Scientist: The target is a DUF1722 domain-containing protein, with this sequence: METNNKRALCQQLWARNKYLVLSHSSNIYNEIRQYLKNEEVEVSQVQEKIDRACQIPEHRGQICNAFQHIWGYFKKKATDAERKDYMFLLERYHSGHATKEDLIAKTRELLDRYPNTYLQHSKLLKGDSHETLA

The starting design is a 71-residue minibinder: SKFKSLEAKKEAFKMILIVFGIEFFGMSEKELKALLKKIENASEKEFNKLLIEFGEEHGFGDEIFDLFLEN

Computed backbone of the complex, before any changes:
């Protein structure tokens, strides 16, 4: 019988990786969410699915989607000026006039002002991956 | 569904907090102990409120909904 300890470990692994997975593949992102609803879950199965997502090149639209979700952590705390600045940067990224690194840097700036331990563990925010063309 | 009873939901959420509350969610030991005690004694209404508040505070709302609140 599956223990709640295995589920908790799966949820922690997912929390660290969910935005990275979303930036690579919405299909695998949803696959992992559905997997975690199973009565029995294994850390190795979640890790395998994460690894599979990371083999797919990042998608510009999915990167936008991931950073829109990340904005949710700041929505209640940020000023209207910070909101407009973030949304402007997302638009510039979407149109090809900004980089993923610009989005990460802006998010880290917000985290300095509005610390969030959960979000600080997110792998998408911790480092670069080599981008393939759009 | 993942959980058949209020007590099963409580046990699952308590385990998440015990394994990750301090290191991953940034809770103090005092805060963790207090929350675990509140969960143990909570009615269903109180428990759902604790879940929603925790999810909002820590950005864990999608997981809370998927695991505990989805029909």
């Amino acid at each position: 019988m599956e223990t709640n300890n295995k589920r908790a470990l799966c949820q922690q692994l997912w929390a660290r990786n969910k935005y990275l997975v979303l930036s690579h593949s919405s299909n695998i992102y949803n696959e992992i969410r559905q997997y975690l609803k199973n009565e029995e879950v294994e850390v190795s199965q979640v890790q395998e699915k994460i690894d599979r997502a990371c083999q797919i090149p990042e998608h510009r639209g999915q990167i936008c989607n991931a950073f829109q979700h990340i904005w949710g952590y700041f929505k209640k705390k940020a000023t209207d000026a910070e909101r407009k600045d973030y949304m402007f940067l997302l638009e510039r990224y979407h149109s090809g006039h900004a980089t993923k690194e610009d989005l990460i840097a802006k998010t880290r700036e917000l985290l300095d002002r509005y610390p969030n331990t959960y979000l600080q563990h997110s792998k998408l925010l911790k480092g670069d991956s080599h981008e393939t063309l759009a | 569904s993942k959980f058949k009873s209020l007590e099963a939901k409580k046990e699952a959420f308590k385990m998440i907090l015990i394994v990750f509350g301090i290191e991953f969610f940034g809770m103090s030991e005092k805060e963790l102990k207090a929350l675990l005690k509140k969960i143990e004694n909570a009615s269903e209404k109180e428990f759902n409120k604790l879940l929603i508040e925790f999810g909002e505070e820590h950005g864990f709302g999608d997981e809370i909904f998927d695991l505990f609140l989805e029909n």

What does the site look like?

Colleague: It is mostly helical. Target Ala8, Ala15, Trp14, Tyr73 and Tyr118 offer nonpolar surface among the polar Gln11, Gln12, Asn116 and His121, while Arg16, Lys18, Arg33 and Lys37 supply positive charge. All structures and binding effects here are computed estimates that only experiments could confirm.

Scientist: The first trial changes binder Phe24 to Asp in helix 1 and Glu63 to Tyr in helix 4. What happens?

Colleague: Computed binding goes down, so the start remains the working design. Neither is placed reliably on the target, which leaves no contacts to explain the result.

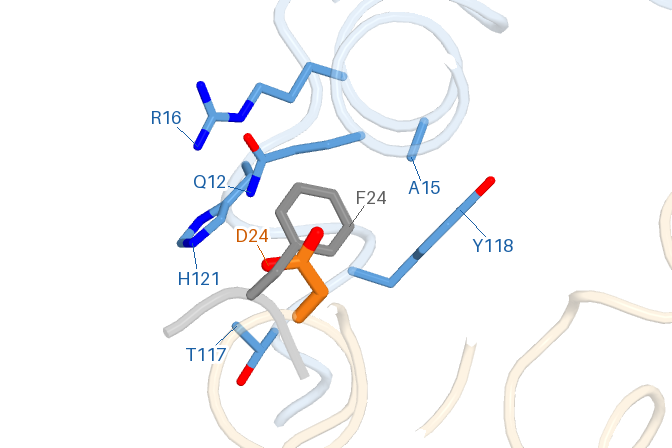
Binder Phe24 to Asp, with the old side chain gray, the new one orange, and target residues including Arg16 and Tyr118 blue. Throughout, dashed lines are the polar contacts of just the one model drawn; some don't hold up in repeat predictions, and the text doesn't count them.

Scientist: What if Glu63 to Tyr comes with Glu57 to Thr, in helix 3?

Colleague: That is a predicted loss too. The binder gives up two negative charges, but its position stays uncertain, and either replacement could be responsible.

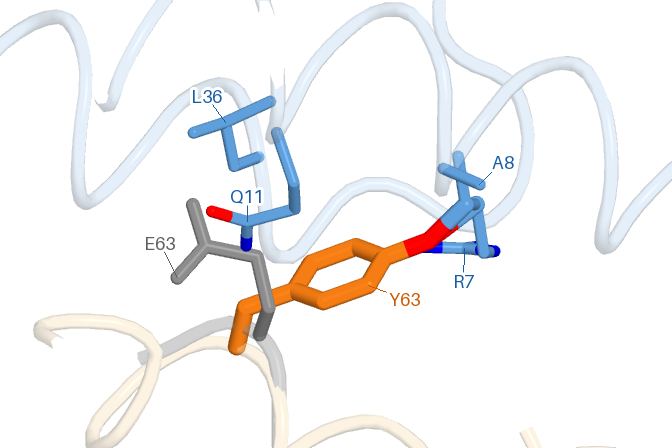
Glu63 to Tyr near target Arg7, Gln11 and Leu36, with the old binder laid onto the new pose.

Scientist: And His58 to Met alone, also in helix 3?

Colleague: The calculation disfavors it. A ring capable of hydrogen bonding becomes a flexible nonpolar chain, though no dependable geometry shows why that matters.

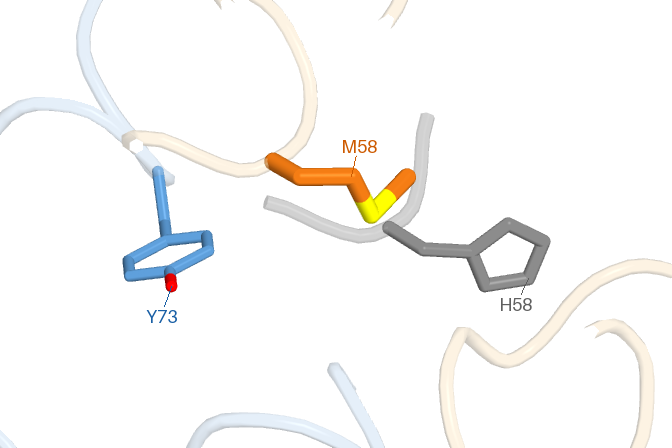
His58 to Met beside target Tyr73.

Scientist: How about Val19 to His with Phe24 to Thr, both in helix 1?

Colleague: The pair is inferior by the score. Both replacements reduce hydrophobic surface, a possible cause that the unsettled pose cannot confirm.

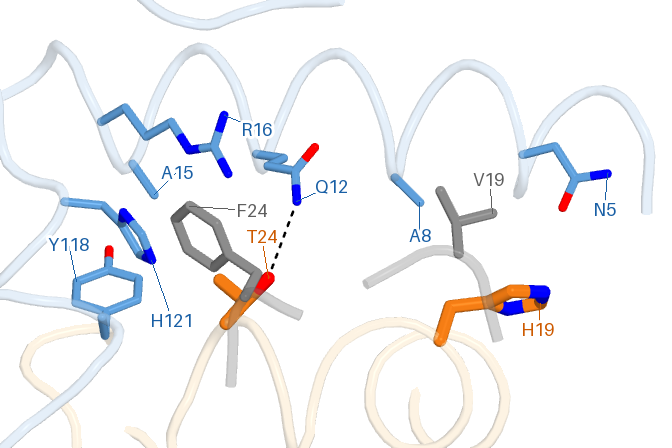
Phe24 to Thr and Val19 to His, with target Ala8, Gln12 and Tyr118.

Scientist: What does Glu11 to His do in that helix?

Colleague: Computed binding falls. An acid becomes a mostly neutral ring, but I have no trustworthy contacts for either.

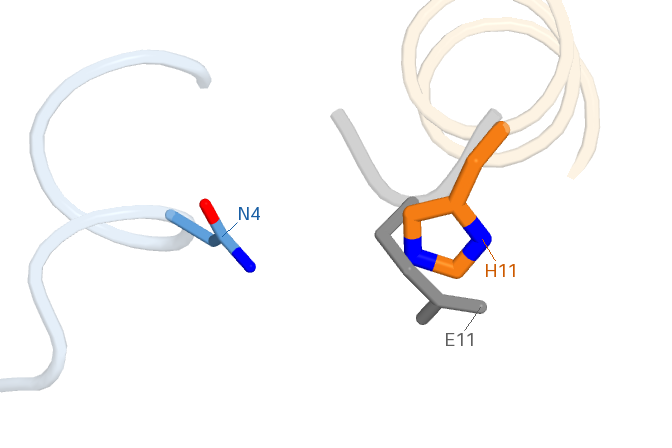
Glu11 to His near target Asn4.

Scientist: Still in helix 1, what about Ile16 to Trp plus Phe20 to Tyr?

Colleague: They bring a predicted loss. One adds bulk and the other a hydroxyl; with the placement unresolved, the cause remains open.

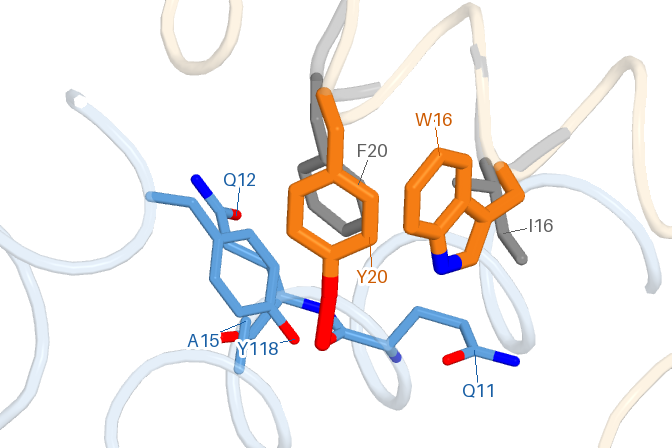
Phe20 to Tyr and Ile16 to Trp near target Gln11, Gln12 and Tyr118, with the old binder overlaid on the new pose.

Scientist: Next come Phe3 to Arg, in the opening loop, and Phe25 to Lys, in helix 1.

Colleague: Together they are disfavored by the calculation. Trading aromatic rings for positive charges may suit this basic site poorly, though that inference rests on chemistry alone.

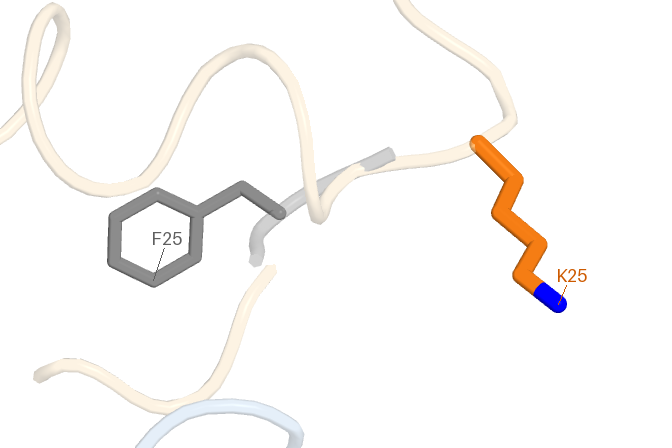
Phe25 to Lys, with the old binder laid onto the new pose and no target residue near enough to draw.

Scientist: And Gly59 to Asn, in the loop between helices 3 and 4?

Colleague: Computed binding is about unchanged. Adding an amide side chain does not settle the pose, and the working design keeps glycine.

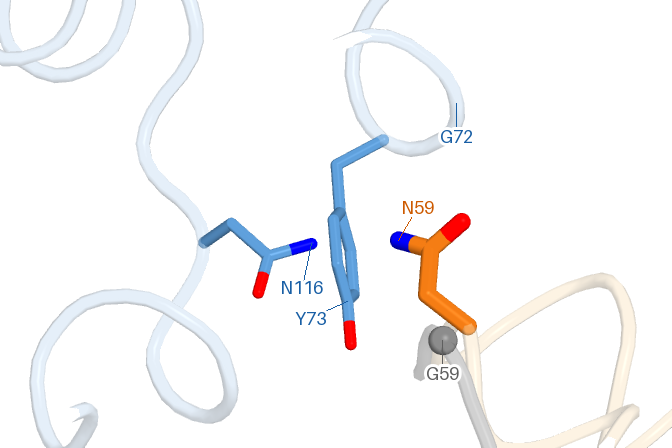
Gly59 to Asn with target Gly72, Tyr73 and Asn116.

Scientist: What about Met15 to His in helix 1 with Leu67 to Ile in helix 4?

Colleague: By the score, that is inferior to the start, which is still the working design. Polarity changes at one position and branching at the other, with no firm structure to interpret.

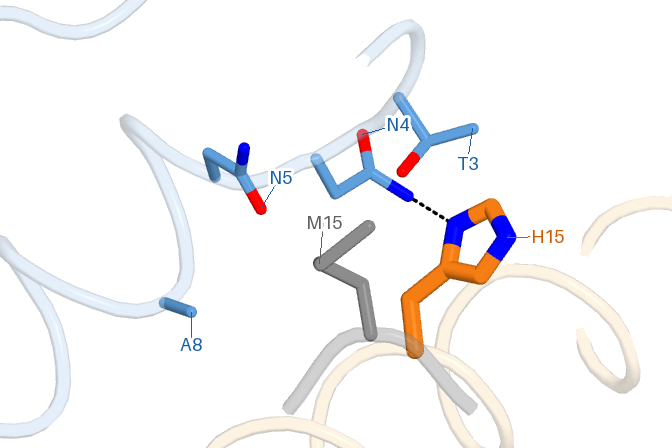
Met15 to His near target Asn4, Asn5 and Ala8.

Scientist: How does Lys2 to Leu fare, in the opening loop?

Colleague: It gives a large predicted gain and becomes the working design. The binder now has a well-defined placement, with Leu2 resting against target Lys37 and Glu39. Leucine probably suits the hydrocarbon stems of those side chains, whereas lysine may have been repelled by Lys37.

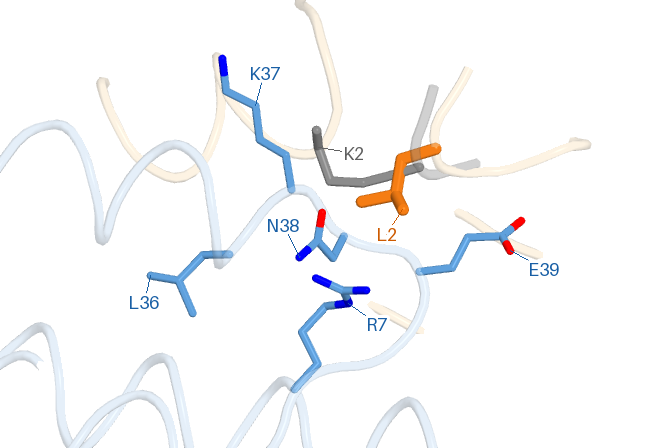
Lys2 to Leu with target Arg7, Lys37 and Glu39.

Scientist: With Leu2 carried forward, what does Ile16 to Met do?

Colleague: Computed binding goes down sharply. Binder Ile16 sits against target Ala8, and with methionine the pose becomes uncertain. A branched side chain may cover that small alanine better than a flexible one.

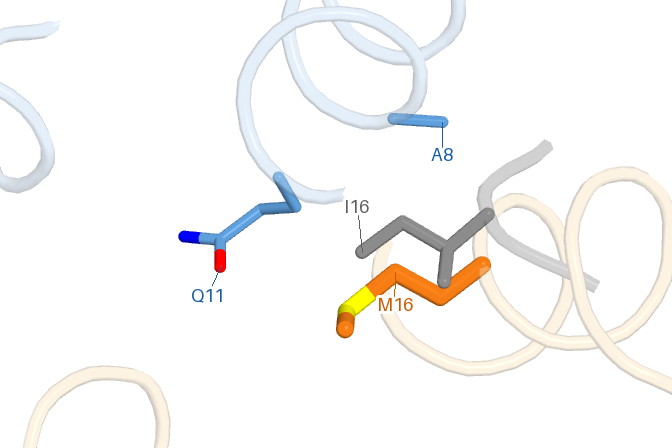
Ile16 to Met beside target Ala8 and Gln11.

Scientist: And Phe25 to Leu together with Glu63 to Trp?

Colleague: The modelled interface deteriorates. Leu25 keeps phenylalanine's contact with target Tyr118 and adds a backbone hydrogen bond to Thr117. Trp63 meets target Gln11 and hydrogen-bonds to Tyr118, while the salt bridge to target Lys18 passes from binder Glu63 to Asp62.

Elsewhere, binder Phe20 gains contact with target Ala15, and binder Phe24 gains a backbone hydrogen bond to target His121 but loses its backbone-to-backbone bond with Tyr118. The new contacts apparently fail to repay those given up.

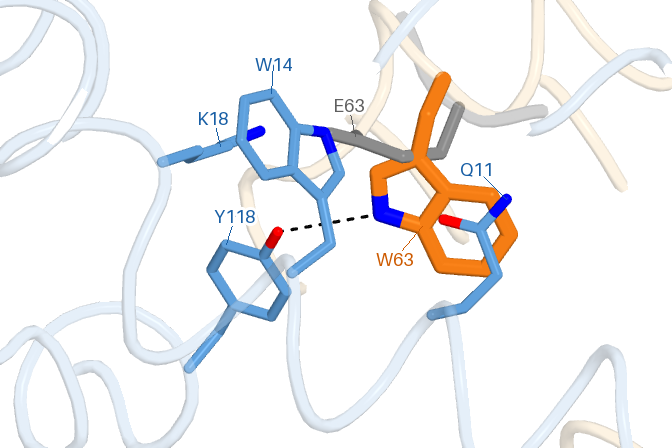
Glu63 to Trp with target Gln11, Trp14, Lys18 and Tyr118.

Scientist: What about Leu2 to Trp plus Phe20 to His?

Colleague: The predicted loss is large. In the working design, Leu2 lies against target Lys37 and Glu39, and Phe20 against Gln11 and Gln12; the variant cannot be placed reliably. Bulk at position 2, polarity at 20, or both could be responsible.

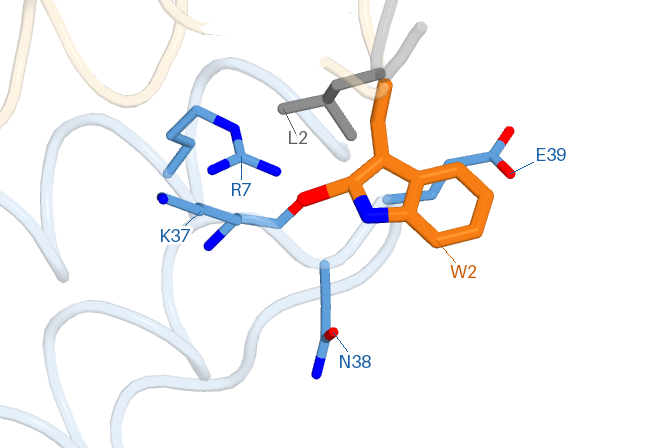
Leu2 to Trp near target Arg7, Lys37 and Glu39.

Scientist: Then Phe24 to Gln, with Glu70 to His in the binder's tail?

Colleague: The calculation strongly disfavors them. Phe24 nestles among target Gln12, Ala15, Arg16, Tyr118 and His121, and Glu70 forms a salt bridge with target Lys37. With both replaced, the pose is in doubt, plausibly through lost aromatic packing, lost charge pairing, or both.

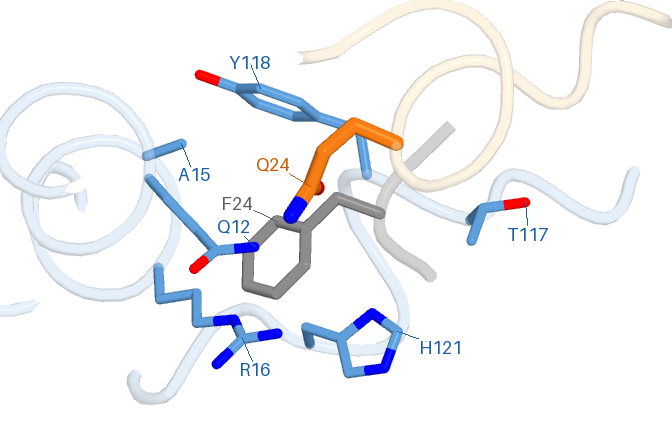
Phe24 to Gln among target Gln12, Ala15, Arg16, Tyr118 and His121.

Scientist: How does His58 to Gln do?

Colleague: It is far inferior by the score, and the placement becomes unreliable. Binder His58 only grazes target Tyr73, Asn116 and Tyr118, so its contacts do not explain an effect this large.

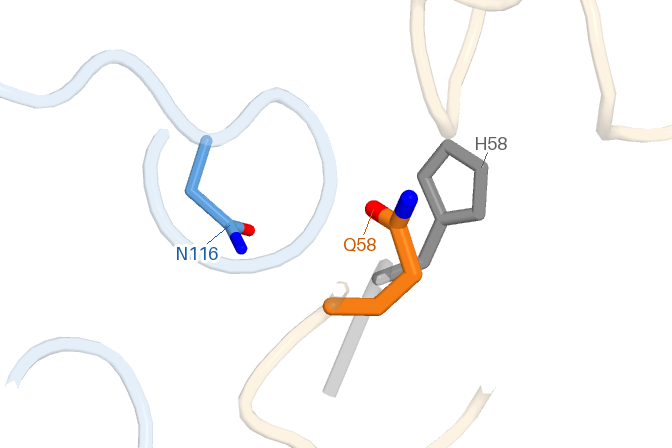
His58 to Gln beside target Asn116.

Scientist: And Glu63 to Arg?

Colleague: Computed binding drops steeply. Glu63 pairs with target Lys18, whereas the arginine variant finds no convincing position. Reversing the charge probably turns attraction into repulsion.

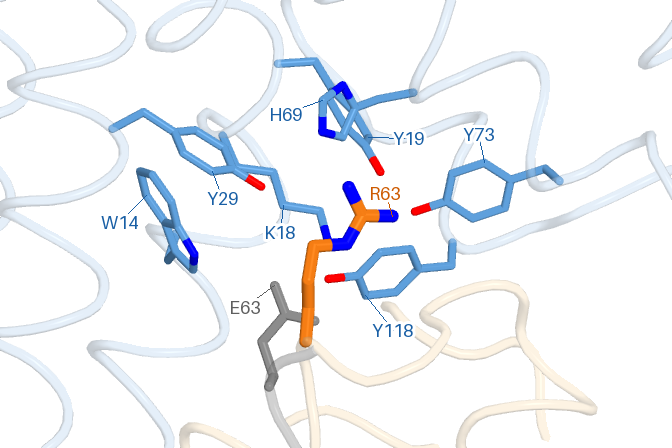
Glu63 to Arg near target Trp14, Lys18 and Tyr73, with the variant laid onto the earlier design's pose.

Scientist: What about Phe20 to Met with Glu63 to Asp?

Colleague: The modelled interface improves greatly, and both replacements join the working design. Met20 lies against target Gln11 and Gln12, as phenylalanine did. Asp63 keeps the salt bridge to target Lys18 and adds a hydrogen bond to Trp14, while binder His58 gains a backbone hydrogen bond to target Asn116. The shorter acid or the more flexible methionine may allow a closer fit, but the trial cannot separate them.

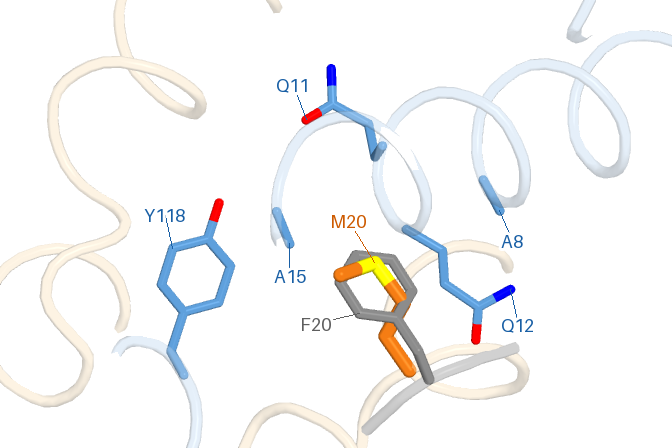
Phe20 to Met with target Gln11, Gln12 and Ala15.

Scientist: Which design comes out best overall?

Colleague: The one carrying Lys2 to Leu, Phe20 to Met and Glu63 to Asp, far superior to the start by the score and with a confidently predicted interface: SLFKSLEAKKEAFKMILIVMGIEFFGMSEKELKALLKKIENASEKEFNKLLIEFGEEHGFGDDIFDLFLEN

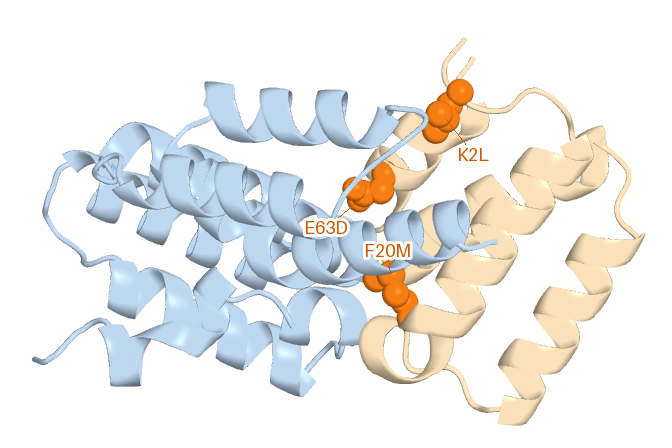
The final complex, with the target pale blue, the binder pale orange, and side chains that differ from the start as orange spheres.

Scientist: So what does this target want from a binder?

Colleague: The predictions favor a hydrophobic face on helix 1. Binder Met15 covers target Asn4 and Asn5, Ile16 and Val19 cover Ala8, and Met20 meets Gln11 and Gln12. Binder Phe24 spans target Gln12, Ala15, Arg16 and His121 and bonds to the backbone of Tyr118, a residue that binder Phe25 and Phe60 both contact. In the opening loop, they favor a medium-sized nonpolar residue, Leu2, against target Lys37 and Glu39.

They also favor acids facing the target's positive charges: binder Glu23 with Arg16, Asp63 with Lys18, Asp66 with Arg33, and Glu70 with Lys37.

Single replacements argue against lysine at binder position 2, arginine at 63, methionine at 16, and exchanging His58 for methionine or glutamine. Paired trials suggest, less firmly, that the predictions also disfavor polar side chains at 20 and 24 and aromatic ones at 63.